# Antibody Fv designs against a polymerase nucleotidyl transferase domain-containing protein

The target was a polymerase nucleotidyl transferase domain-containing protein.

Target sequence: MKYAQAHALLTEHKAFLAAHFGVTSLALFGSTARDTATDRSDVDILVDFDGPATSKRYFGVQFYLEDLFHCPVDLVTEKALRAELRPFIEKEAILV

Starting Fv (VH and VL, each numbered sequentially): VH: EVQLVESGGGLVKPGGSLKLSCTASGFTFEDAAMSWVRQTPEKRLEWVAFIDDDGIYKYYPDTVKGRFTISRDNAENTLYLQMSSLKSEDTAIYYCARHLERAFDYWGLGTTLTVSS VL: DIQMTQSPSSLSASLGGRVTITCKASQDIGYRVAWYQHKPGKGPRLLIHYAGSLQPGIPSRFSGSGSGRDYSFSISNLEPEDVATYYCLQHRRGNSFGAGTKLELK

This is the structural model for those sequences.
């Protein structure tokens, strides 16, 4: 998926994600953020929530976005990446 | 404290059927996605079924698709695995597992299925 | 499907020592690796999520690292309780486990 498509769809649906799943931030990273993604690439999305990242919230957002994008989405929470990966992801992440 | 307790394992002949159960406590079961994961006699771990929190999305690997059905009863905090057309290759310890994102953070002790003549 | 090639299949090491276990994915999994400890009669225990994120209550002598297709897991200051089988899990697309590494003490 192209960067411009992913960013536009996330921007359009951000309010819904906030209201229904408690999403407080969204960022693109990985090949989609670099605009080097192929049709087979997952869309990598960094997410944060207003409370615990329960499976209901995590998979709710993931399945919603997969239906929206018609391609695989790999949803990563900021809390899961705190210690080791955050500096690398922050360098390429693009807030929506 | 999170607890997952599997039951319903046993000895079954090839072609037979068996239903496993997993009772959950110590967390809000209806908010959790769940899986069944099995350990073969060779000590390999294999994911065998996924179900989301409200039971709308279910996924299976090709090795069990069409033969296994995952389900849940959120009112009873119970996860199920209905297995049919059992093969000797299905012999394993079956674990109930709670998802942490796409991985698993809590597992039960397992229940043993043996498929043998 | 993504295959995880785990090595070695078994290890023998001394108390207080250090061991390293590796997993190689058949394609880039972008840090989506978890590491499990499994003892007989118990369910697997999650040690590390996202290649290097240590789970609550897990001692800091357990560590993980890697990128792309190549990931490592290490235990320092080995204790008797570390005798177990260790598995990697990729969680980028579905779930697939490495074949496991049995750790024994000399």
């Amino acid at each position: 998926m192209k960067y411009a498509q992913a960013h536009a769809l996330l921007t359009e649906h951000k309010a819904f994600l906030a209201a229904h799943f408690g999403v407080t931030s969204l960022a693109l990273f990985g090949s989609t953020a670099r605009d080097t993604a192929t049709d087979r690439s997952d869309v990598d999305i960094l997410v944060d929530f207003d409370g615990p990242a329960t499976s209901k919230r995590y998979f709710g957002v993931q399945f919603y976005l997969e239906d929206l994008f018609h391609c695989p989405v790999d949803l990563v929470t900021e809390k899961a990446l705190r210690a080791e990966l955050r500096p690398f992801i922050e360098k390429e992440a693009i807030l929506v | 404290e999170v607890q997952l307790v599997e039951s319903g394992g046993g000895l079954v002949k090839p072609g037979g059927s068996l239903k496993l159960s997993c009772t959950a406590s110590g967390f809000t079961f209806e908010d959790a996605a769940m899986s069944w994961v099995r350990q073969t006699p060779e000590k390999r771990l294999e994911w065998v079924a996924f179900i989301d929190d409200d039971g709308i999305y279910k996924y299976y690997p090709d090795t069990v698709k069409g033969r296994f059905t995952i389900s849940r009863d959120n009112a009873e905090n119970t996860l199920y695995l209905q297995m049919s057309s059992l093969k000797s290759e299905d012999t394993a310890i079956y674990y109930c597992a709670r998802h942490l994102e796409r991985a698993f953070d809590y597992w039960g002790l397992g229940t043993t299925l043996t498929v043998s003549s | 499907d993504i295959q995880m090639t785990q090595s070695p299949s078994s290890l023998s090491a001394s108390l207080g020592g250090r061991v390293t276990i590796t997993c190689k994915a058949s394609q880039d999994i972008g840090y989506r690796v978890a590491w499990y400890q499994h003892k007989p009669g118990k369910g697997p225990r999650l040690l590390i999520h996202y290649a290097g994120s240590l789970q609550p209550g897990i001692p800091s002598r357990f560590s993980g690292s890697g990128s792309g297709r190549d990931y490592s897991f290490s235990i320092s200051n080995l204790e008797p309780e570390d005798v177990a089988t260790y598995y990697c899990l990729q969680h980028r697309r579905g779930n697939s486990f490495g074949a496991g590494t049995k750790l024994e003490l000399k």

All structures and binding outcomes were computed, not measured.

## Design 1

As a variant of the starting Fv, VH F50L/VL R93S was predicted to be a much weaker binder. VH Phe50 had rested against target Phe59 and Phe63, and VL Arg93 had paired with target Asp42. No reliable complex emerged, perhaps because aromatic packing and a salt bridge were removed together.

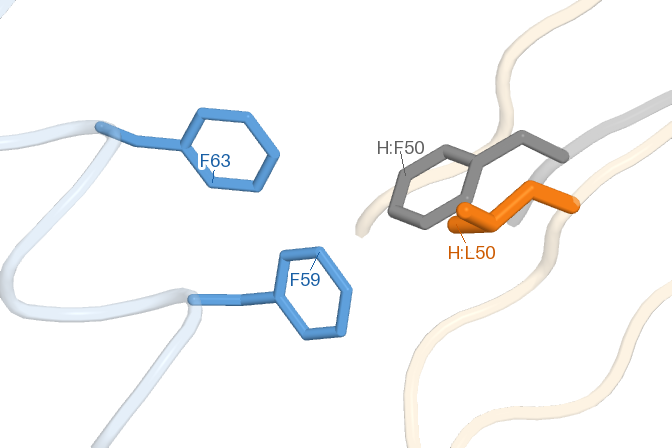
VH F50L beside target Phe59 and Phe63, with the old side chain gray, the new one orange and target residues blue. In every panel, a dashed line is a polar contact in that particular model; some don't hold up in repeat predictions, and the text doesn't count them.

## Design 2

The VL R32N/H91T form was predicted to grip the target more tightly and became the current lead. VL Asn32 hydrogen-bonded to target Asp74, replacing salt bridges to Asp44 and Asp74, while VL Arg92 gained packing against target Asp42 and Asp74. VL position 91 made no lasting contact either way. Removing one arginine may have eased crowding of positive charges, though neither swap was tested alone.

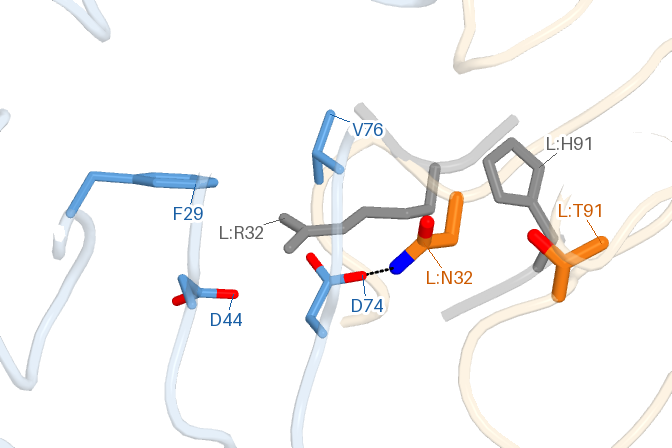
VL R32N/H91T with target Phe29, Asp44, Asp74 and Val76.

## Design 3

VH K58I/E101D with VL G52S was expected to weaken the complex greatly. VH Asp101 still met target Tyr58 but lost the packing and hydrogen bond to Thr77, plausibly because aspartate is shorter. VH Arg102 also lost its bond to the target Val73 backbone. VH position 58 stayed uninvolved, and VL Ser52 only grazed the target.

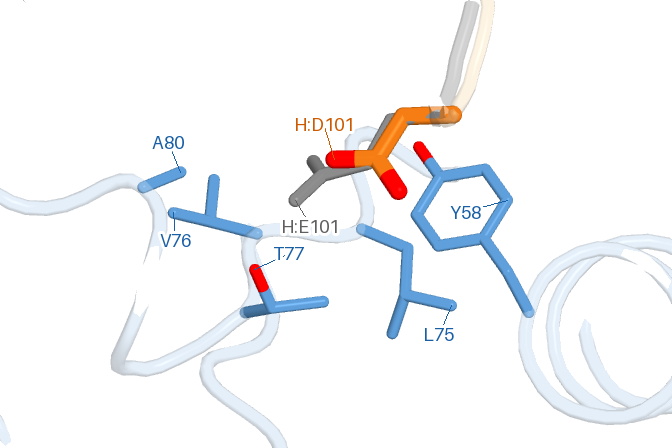
VH E101D with target Tyr58 and Thr77.

## Design 4

VH Y57N with VL Y50W/G52V was flagged for a predicted affinity loss. VH Asn57 stayed against target Phe63, and VL Val52 reached Glu84 and Leu85, but the bulkier VL Trp50 lost Leu81. The salt bridge from VH Asp53 to target Lys56 and the hydrogen bond from VH Arg102 to target Tyr58 also disappeared, possibly outweighing the added packing.

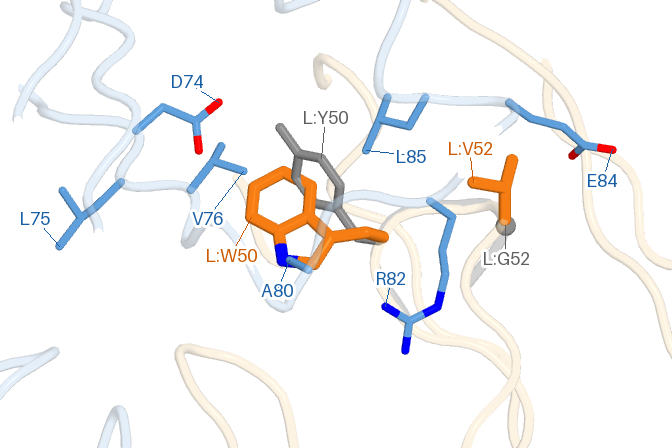
VL Y50W/G52V with target Val76, Ala80, Glu84 and Leu85.

## Design 5

According to the prediction, the VH Y57F/VL R93S variant bound far worse than the current lead. It adopted no dependable position. VH Tyr57 had contacted target Phe63, and VL Arg93 had engaged target Asp42 and Pro72. Sharing R93S with design 1 suggested, without proving, that this arginine mattered.

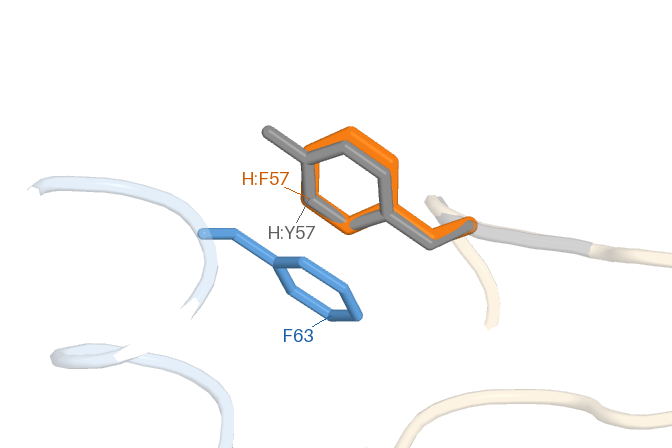
VH Y57F, overlaid on the earlier pose, beside target Phe63.

## Design 6

Relative to the current lead, VL Y31M/G52K was modelled as a weaker binder. VL Met31 lay against target Leu85, as tyrosine had, and VL Lys52 reached that leucine, whereas glycine had merely skirted Arg82. These contacts did not explain the decline.

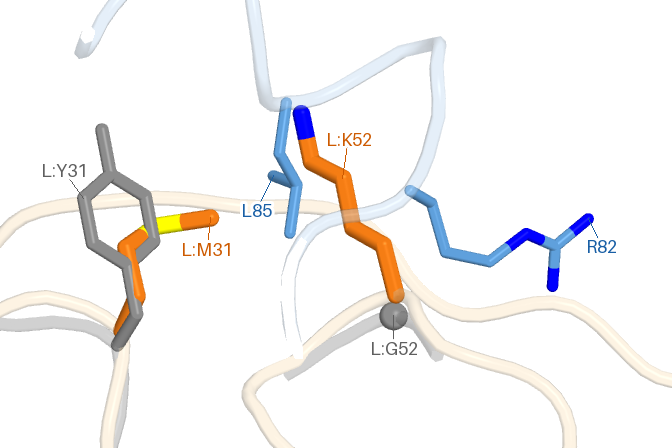
VL Y31M/G52K with target Arg82 and Leu85.

## Design 7

The VL Y50L/G52E form was predicted to hold the target less tightly. VL Tyr50 had covered target Val76, Ala80, Leu81 and Leu85; leucine retained only Ala80. VL Glu52 sat against target Glu84, so both reduced hydrophobic burial and charge repulsion may have contributed.

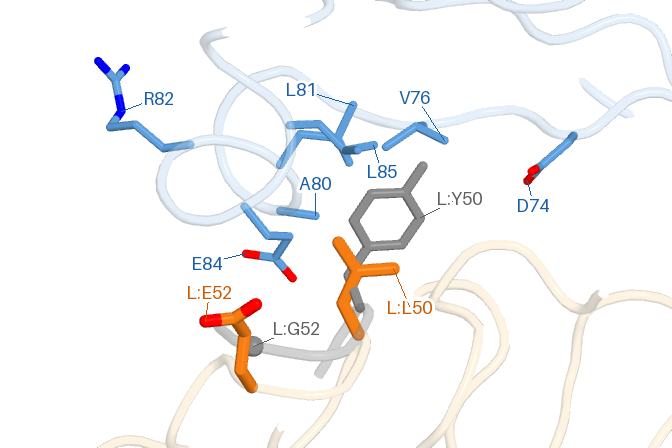
VL Y50L/G52E with target Val76, Ala80, Leu81, Glu84 and Leu85.

## Design 8

VH A32S/F50Y was expected to destabilize the complex severely. VH Ala32 had only brushed target Ser55, while VH Phe50 had nestled against target Phe59 and Phe63. An added hydroxyl might suit that nonpolar patch poorly, but the variant could not be placed reliably.

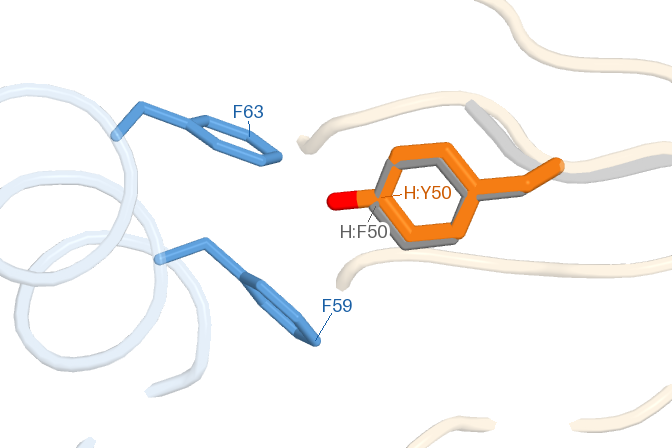
VH F50Y with target Phe59 and Phe63.

## Design 9

VH Y59F with VL Y31T/Y50D was flagged for a large computed affinity loss. No convincing binding mode remained. VH Tyr59 had contacted target Phe63, and both VL tyrosines had met target Leu85. Small polar or charged replacements probably covered the hydrophobic surface around that leucine poorly.

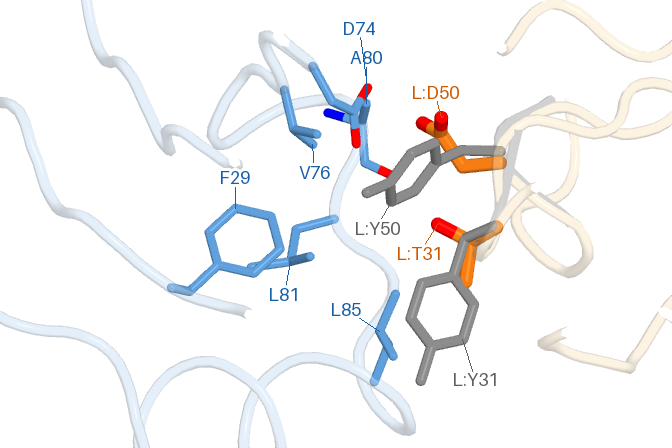
VL Y31T/Y50D, overlaid on the earlier pose, with target Val76, Ala80, Leu81 and Leu85.

## Design 10

In the prediction, VH R102F/VL R93V bound much worse than the current lead. VH Arg102 had hydrogen-bonded to target Tyr58, Gln62 and the Val73 backbone, and VL Arg93 had paired with target Asp42. Nonpolar side chains cannot supply these interactions, which may be why no clear pose emerged.

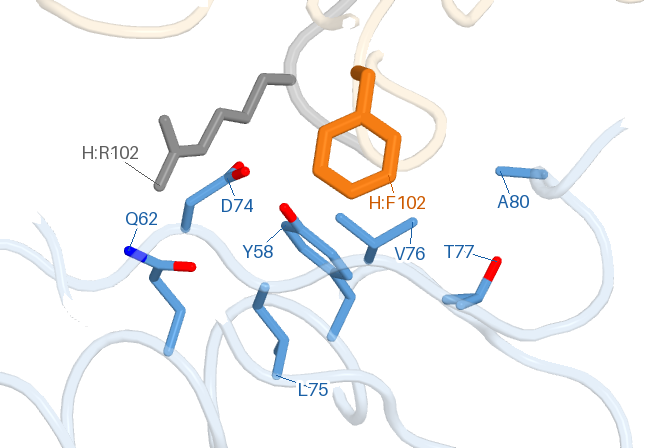
VH R102F, overlaid on the earlier pose, with target Tyr58, Gln62 and Asp74.

## Design 11

As a variant of the current lead, VH F50L/Y57R with VL Y50W was a far weaker predicted binder. VH Leu50 disengaged from target Phe59 and Phe63, although VH Arg57 still met Phe63. VL Trp50 lost target Leu81 and Leu85. Bonds from VH Ala33 to target Ser55 and VH Asp53 to target Lys56 also vanished, suggesting widespread loosening.

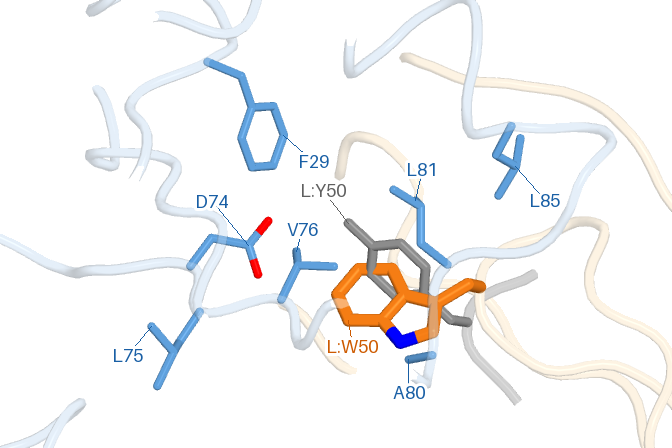
VL Y50W with target Val76, Ala80, Leu81 and Leu85.

## Design 12

The form carrying VH D52N/I56K and VL G52S was predicted to grip about as tightly as the current lead, which was retained. All three positions had marginal or no target contact before and after. The apparent tolerance of G52S pointed toward the VH swaps as the problem in design 3.

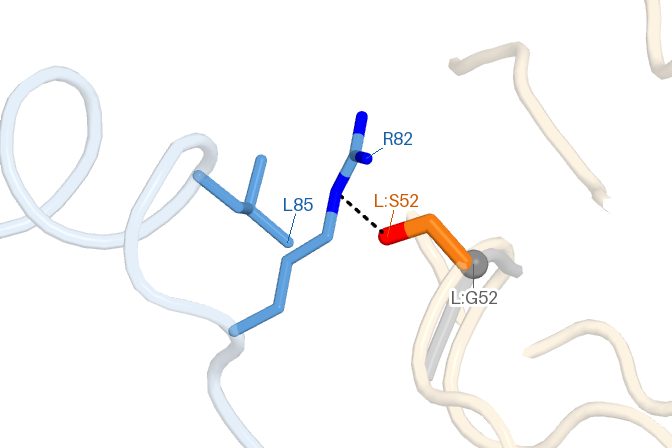
VL G52S with target Arg82 and Leu85.

## Design 13

VH D53N with VL Y50S/S53D was expected to weaken the complex sharply. The Fv adopted a different pose, lacking the VH Asp53 salt bridge to target Lys56, the VL Tyr50 packing and the VL Ser53 hydrogen bond to the target Ala80 backbone. Losing anchors on both chains plausibly allowed the shift.

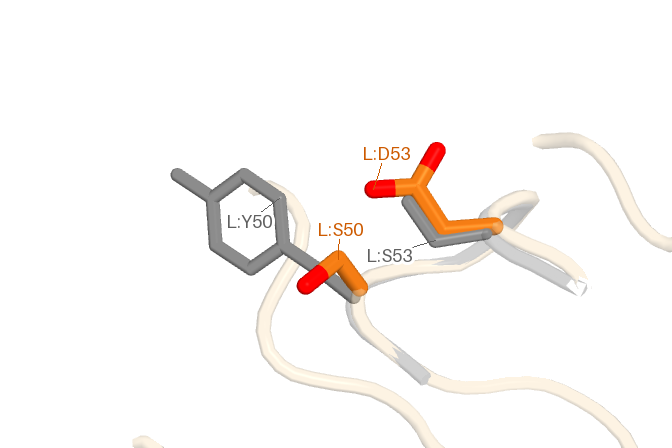
VL Y50S/S53D, with the old binder overlaid on the new pose and no target residue near enough to draw.

## Design 14

VH Y57L/Y59K with VL Y50F was flagged for a steep drop in predicted affinity. VH Leu57 stayed against target Phe63, but VH Lys59 scarcely reached it. VL Phe50 exchanged target Ala80 for Ile89. Hydrogen bonds from VH His99 to target Ser55 and VH Arg102 to target Tyr58 disappeared, and the VH Asp31 backbone bond moved from target Lys56 to Ser55, suggesting slippage.

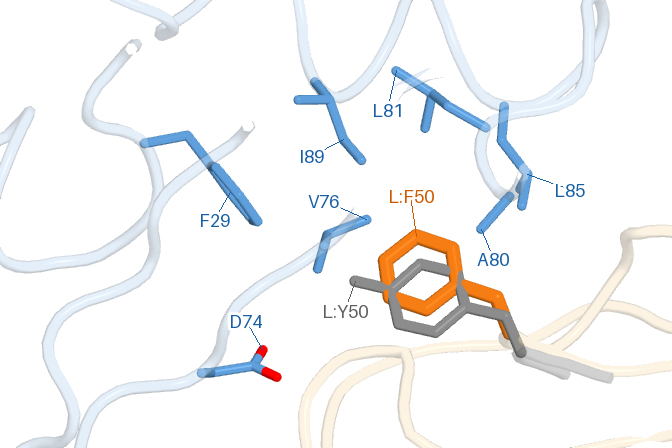
VL Y50F with target Val76, Ala80, Leu81, Leu85 and Ile89.

## Design 15

According to the prediction, VL Y31H/H49Y/S53T bound better than the current lead, and replaced it. VL framework residue Tyr49 settled against target Ala80, which histidine had hardly reached. VL His31 preserved the contact with target Leu85, and VL Thr53 the bond to the Ala80 backbone. VL Arg93 gained a hydrogen bond to the target Arg40 backbone. Adding contacts while conserving existing ones may explain the gain.

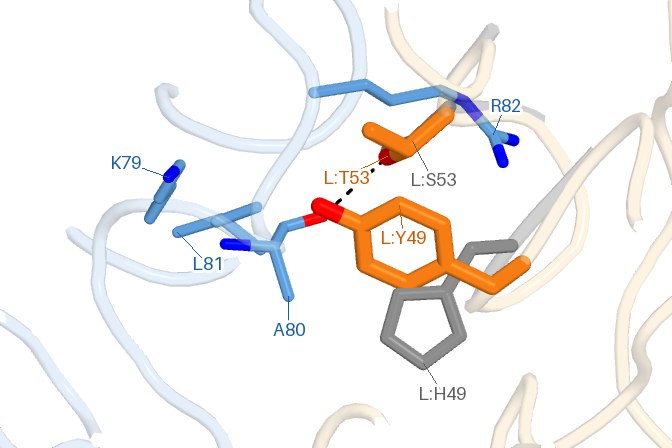
VL H49Y/S53T with target Lys79, Ala80, Leu81 and Arg82.

## Design 16

VH Y57R with VL Y49R/A51T was modelled as a stronger binder and became the current lead. VH Arg57 kept the packing against target Phe63 and turned a hydrogen bond with Asp67 into a salt bridge. VL Arg49 still contacted target Ala80, and VL Thr51 remained peripheral. The new charge pair may have helped; it was absent in design 11, where Y57R accompanied different swaps.

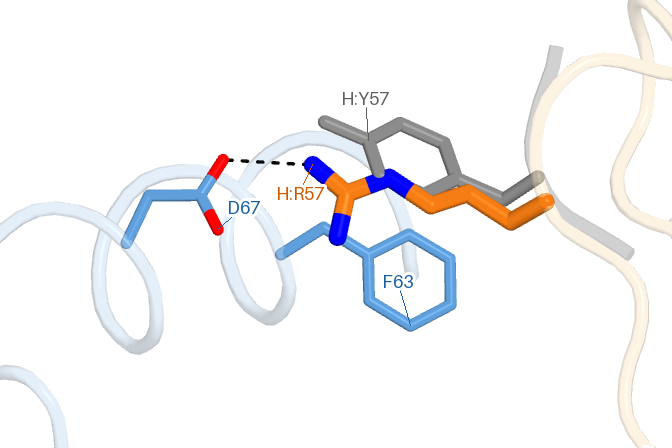
VH Y57R with target Phe63 and Asp67.

## Design 17

The form carrying VH Y59F/R102Y and VL T51L was predicted to grip far less tightly. VH Tyr102 bonded to the target Leu75 and Thr77 backbones, abandoning arginine's links to Tyr58, Val73 and Asp74. VH Glu101 lost target Thr77, and VL Arg49 lost Ala80. VH Phe59 kept target Phe63 and VL Leu51 packed against Leu85, leaving R102Y the likeliest, though unproven, cause.

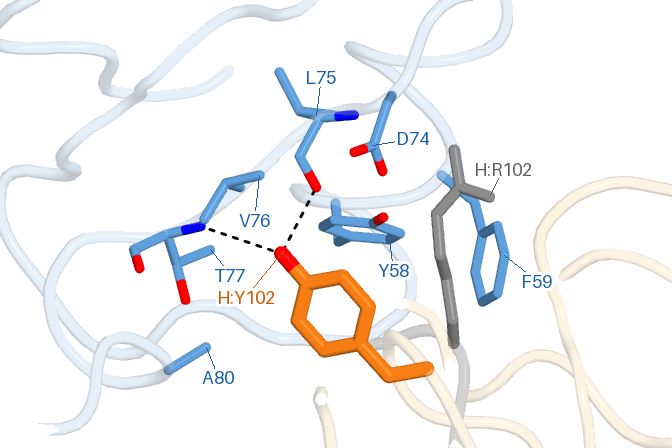
VH R102Y with target Tyr58, Asp74, Leu75, Thr77 and Ala80.

## Design 18

VH E30D/I56S with VL N95Y was expected to leave the strength of the complex roughly unchanged, and was not adopted. VH Asp30 skimmed target Lys56 as glutamate had, VH position 56 stayed uninvolved, and VL Tyr95 just reached target Phe59. VH Arg102 gained packing with target Phe59 but lost its Val73 backbone bond, perhaps an even trade.

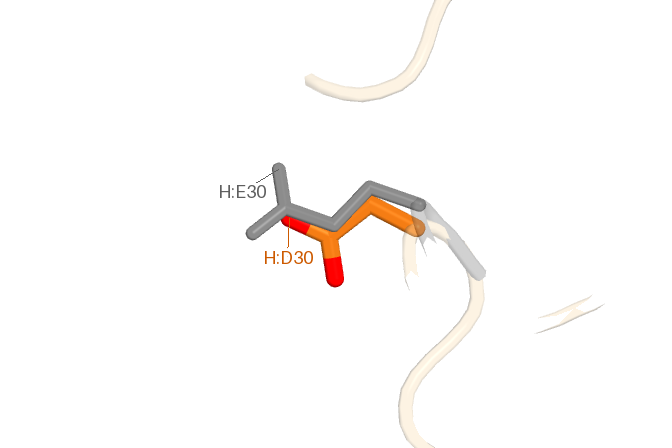
VH E30D, with no target residue near enough to draw.

## Final design and target preferences

Design 16 was the best overall, with much stronger predicted binding than the start and a confidently modelled interface. It carried VH Y57R and VL Y31H/R32N/H49R/A51T/S53T/H91T, accumulated through designs 2, 15 and 16.

Final sequence: VH: EVQLVESGGGLVKPGGSLKLSCTASGFTFEDAAMSWVRQTPEKRLEWVAFIDDDGIRKYYPDTVKGRFTISRDNAENTLYLQMSSLKSEDTAIYYCARHLERAFDYWGLGTTLTVSS VL: DIQMTQSPSSLSASLGGRVTITCKASQDIGHNVAWYQHKPGKGPRLLIRYTGTLQPGIPSRFSGSGSGRDYSFSISNLEPEDVATYYCLQTRRGNSFGAGTKLELK

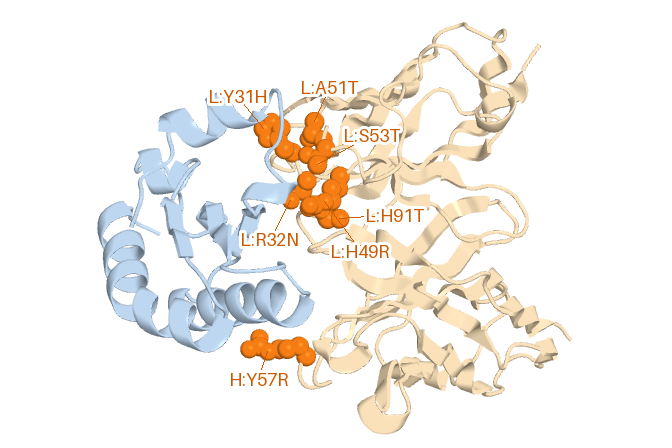
The final complex, with the target pale blue, the binder pale orange and side chains differing from the start as orange spheres.

Because swaps always came in groups, preferences at single positions remained inferences. The predictions favored aromatic cover for two hydrophobic patches: VH Phe50 and Tyr59 on the one formed by target Phe59 and Phe63, and VL Tyr50 across target Val76, Ala80, Leu81 and Leu85. Beside the latter, they favored a side chain long enough to reach target Ala80 at VL 49, and a small hydroxyl-bearing one at VL 53.

They also favored arginines facing target aspartates: VH Arg57 at Asp67, VH Arg102 at Asp74, VL Arg92 at Asp42, Asp44 and Asp74, and VL Arg93 at Asp42. Neutral asparagine sufficed at VL 32. VH Asp53 supplied the charge for target Lys56, and VH Glu101 the reach for target Thr77.

The predictions argued against replacing VH Phe50, VH Tyr59 or VL Tyr50, even with other aromatics, as well as removing VH Arg102 or VL Arg93, shortening VH Glu101, and placing an acid beside target Glu84.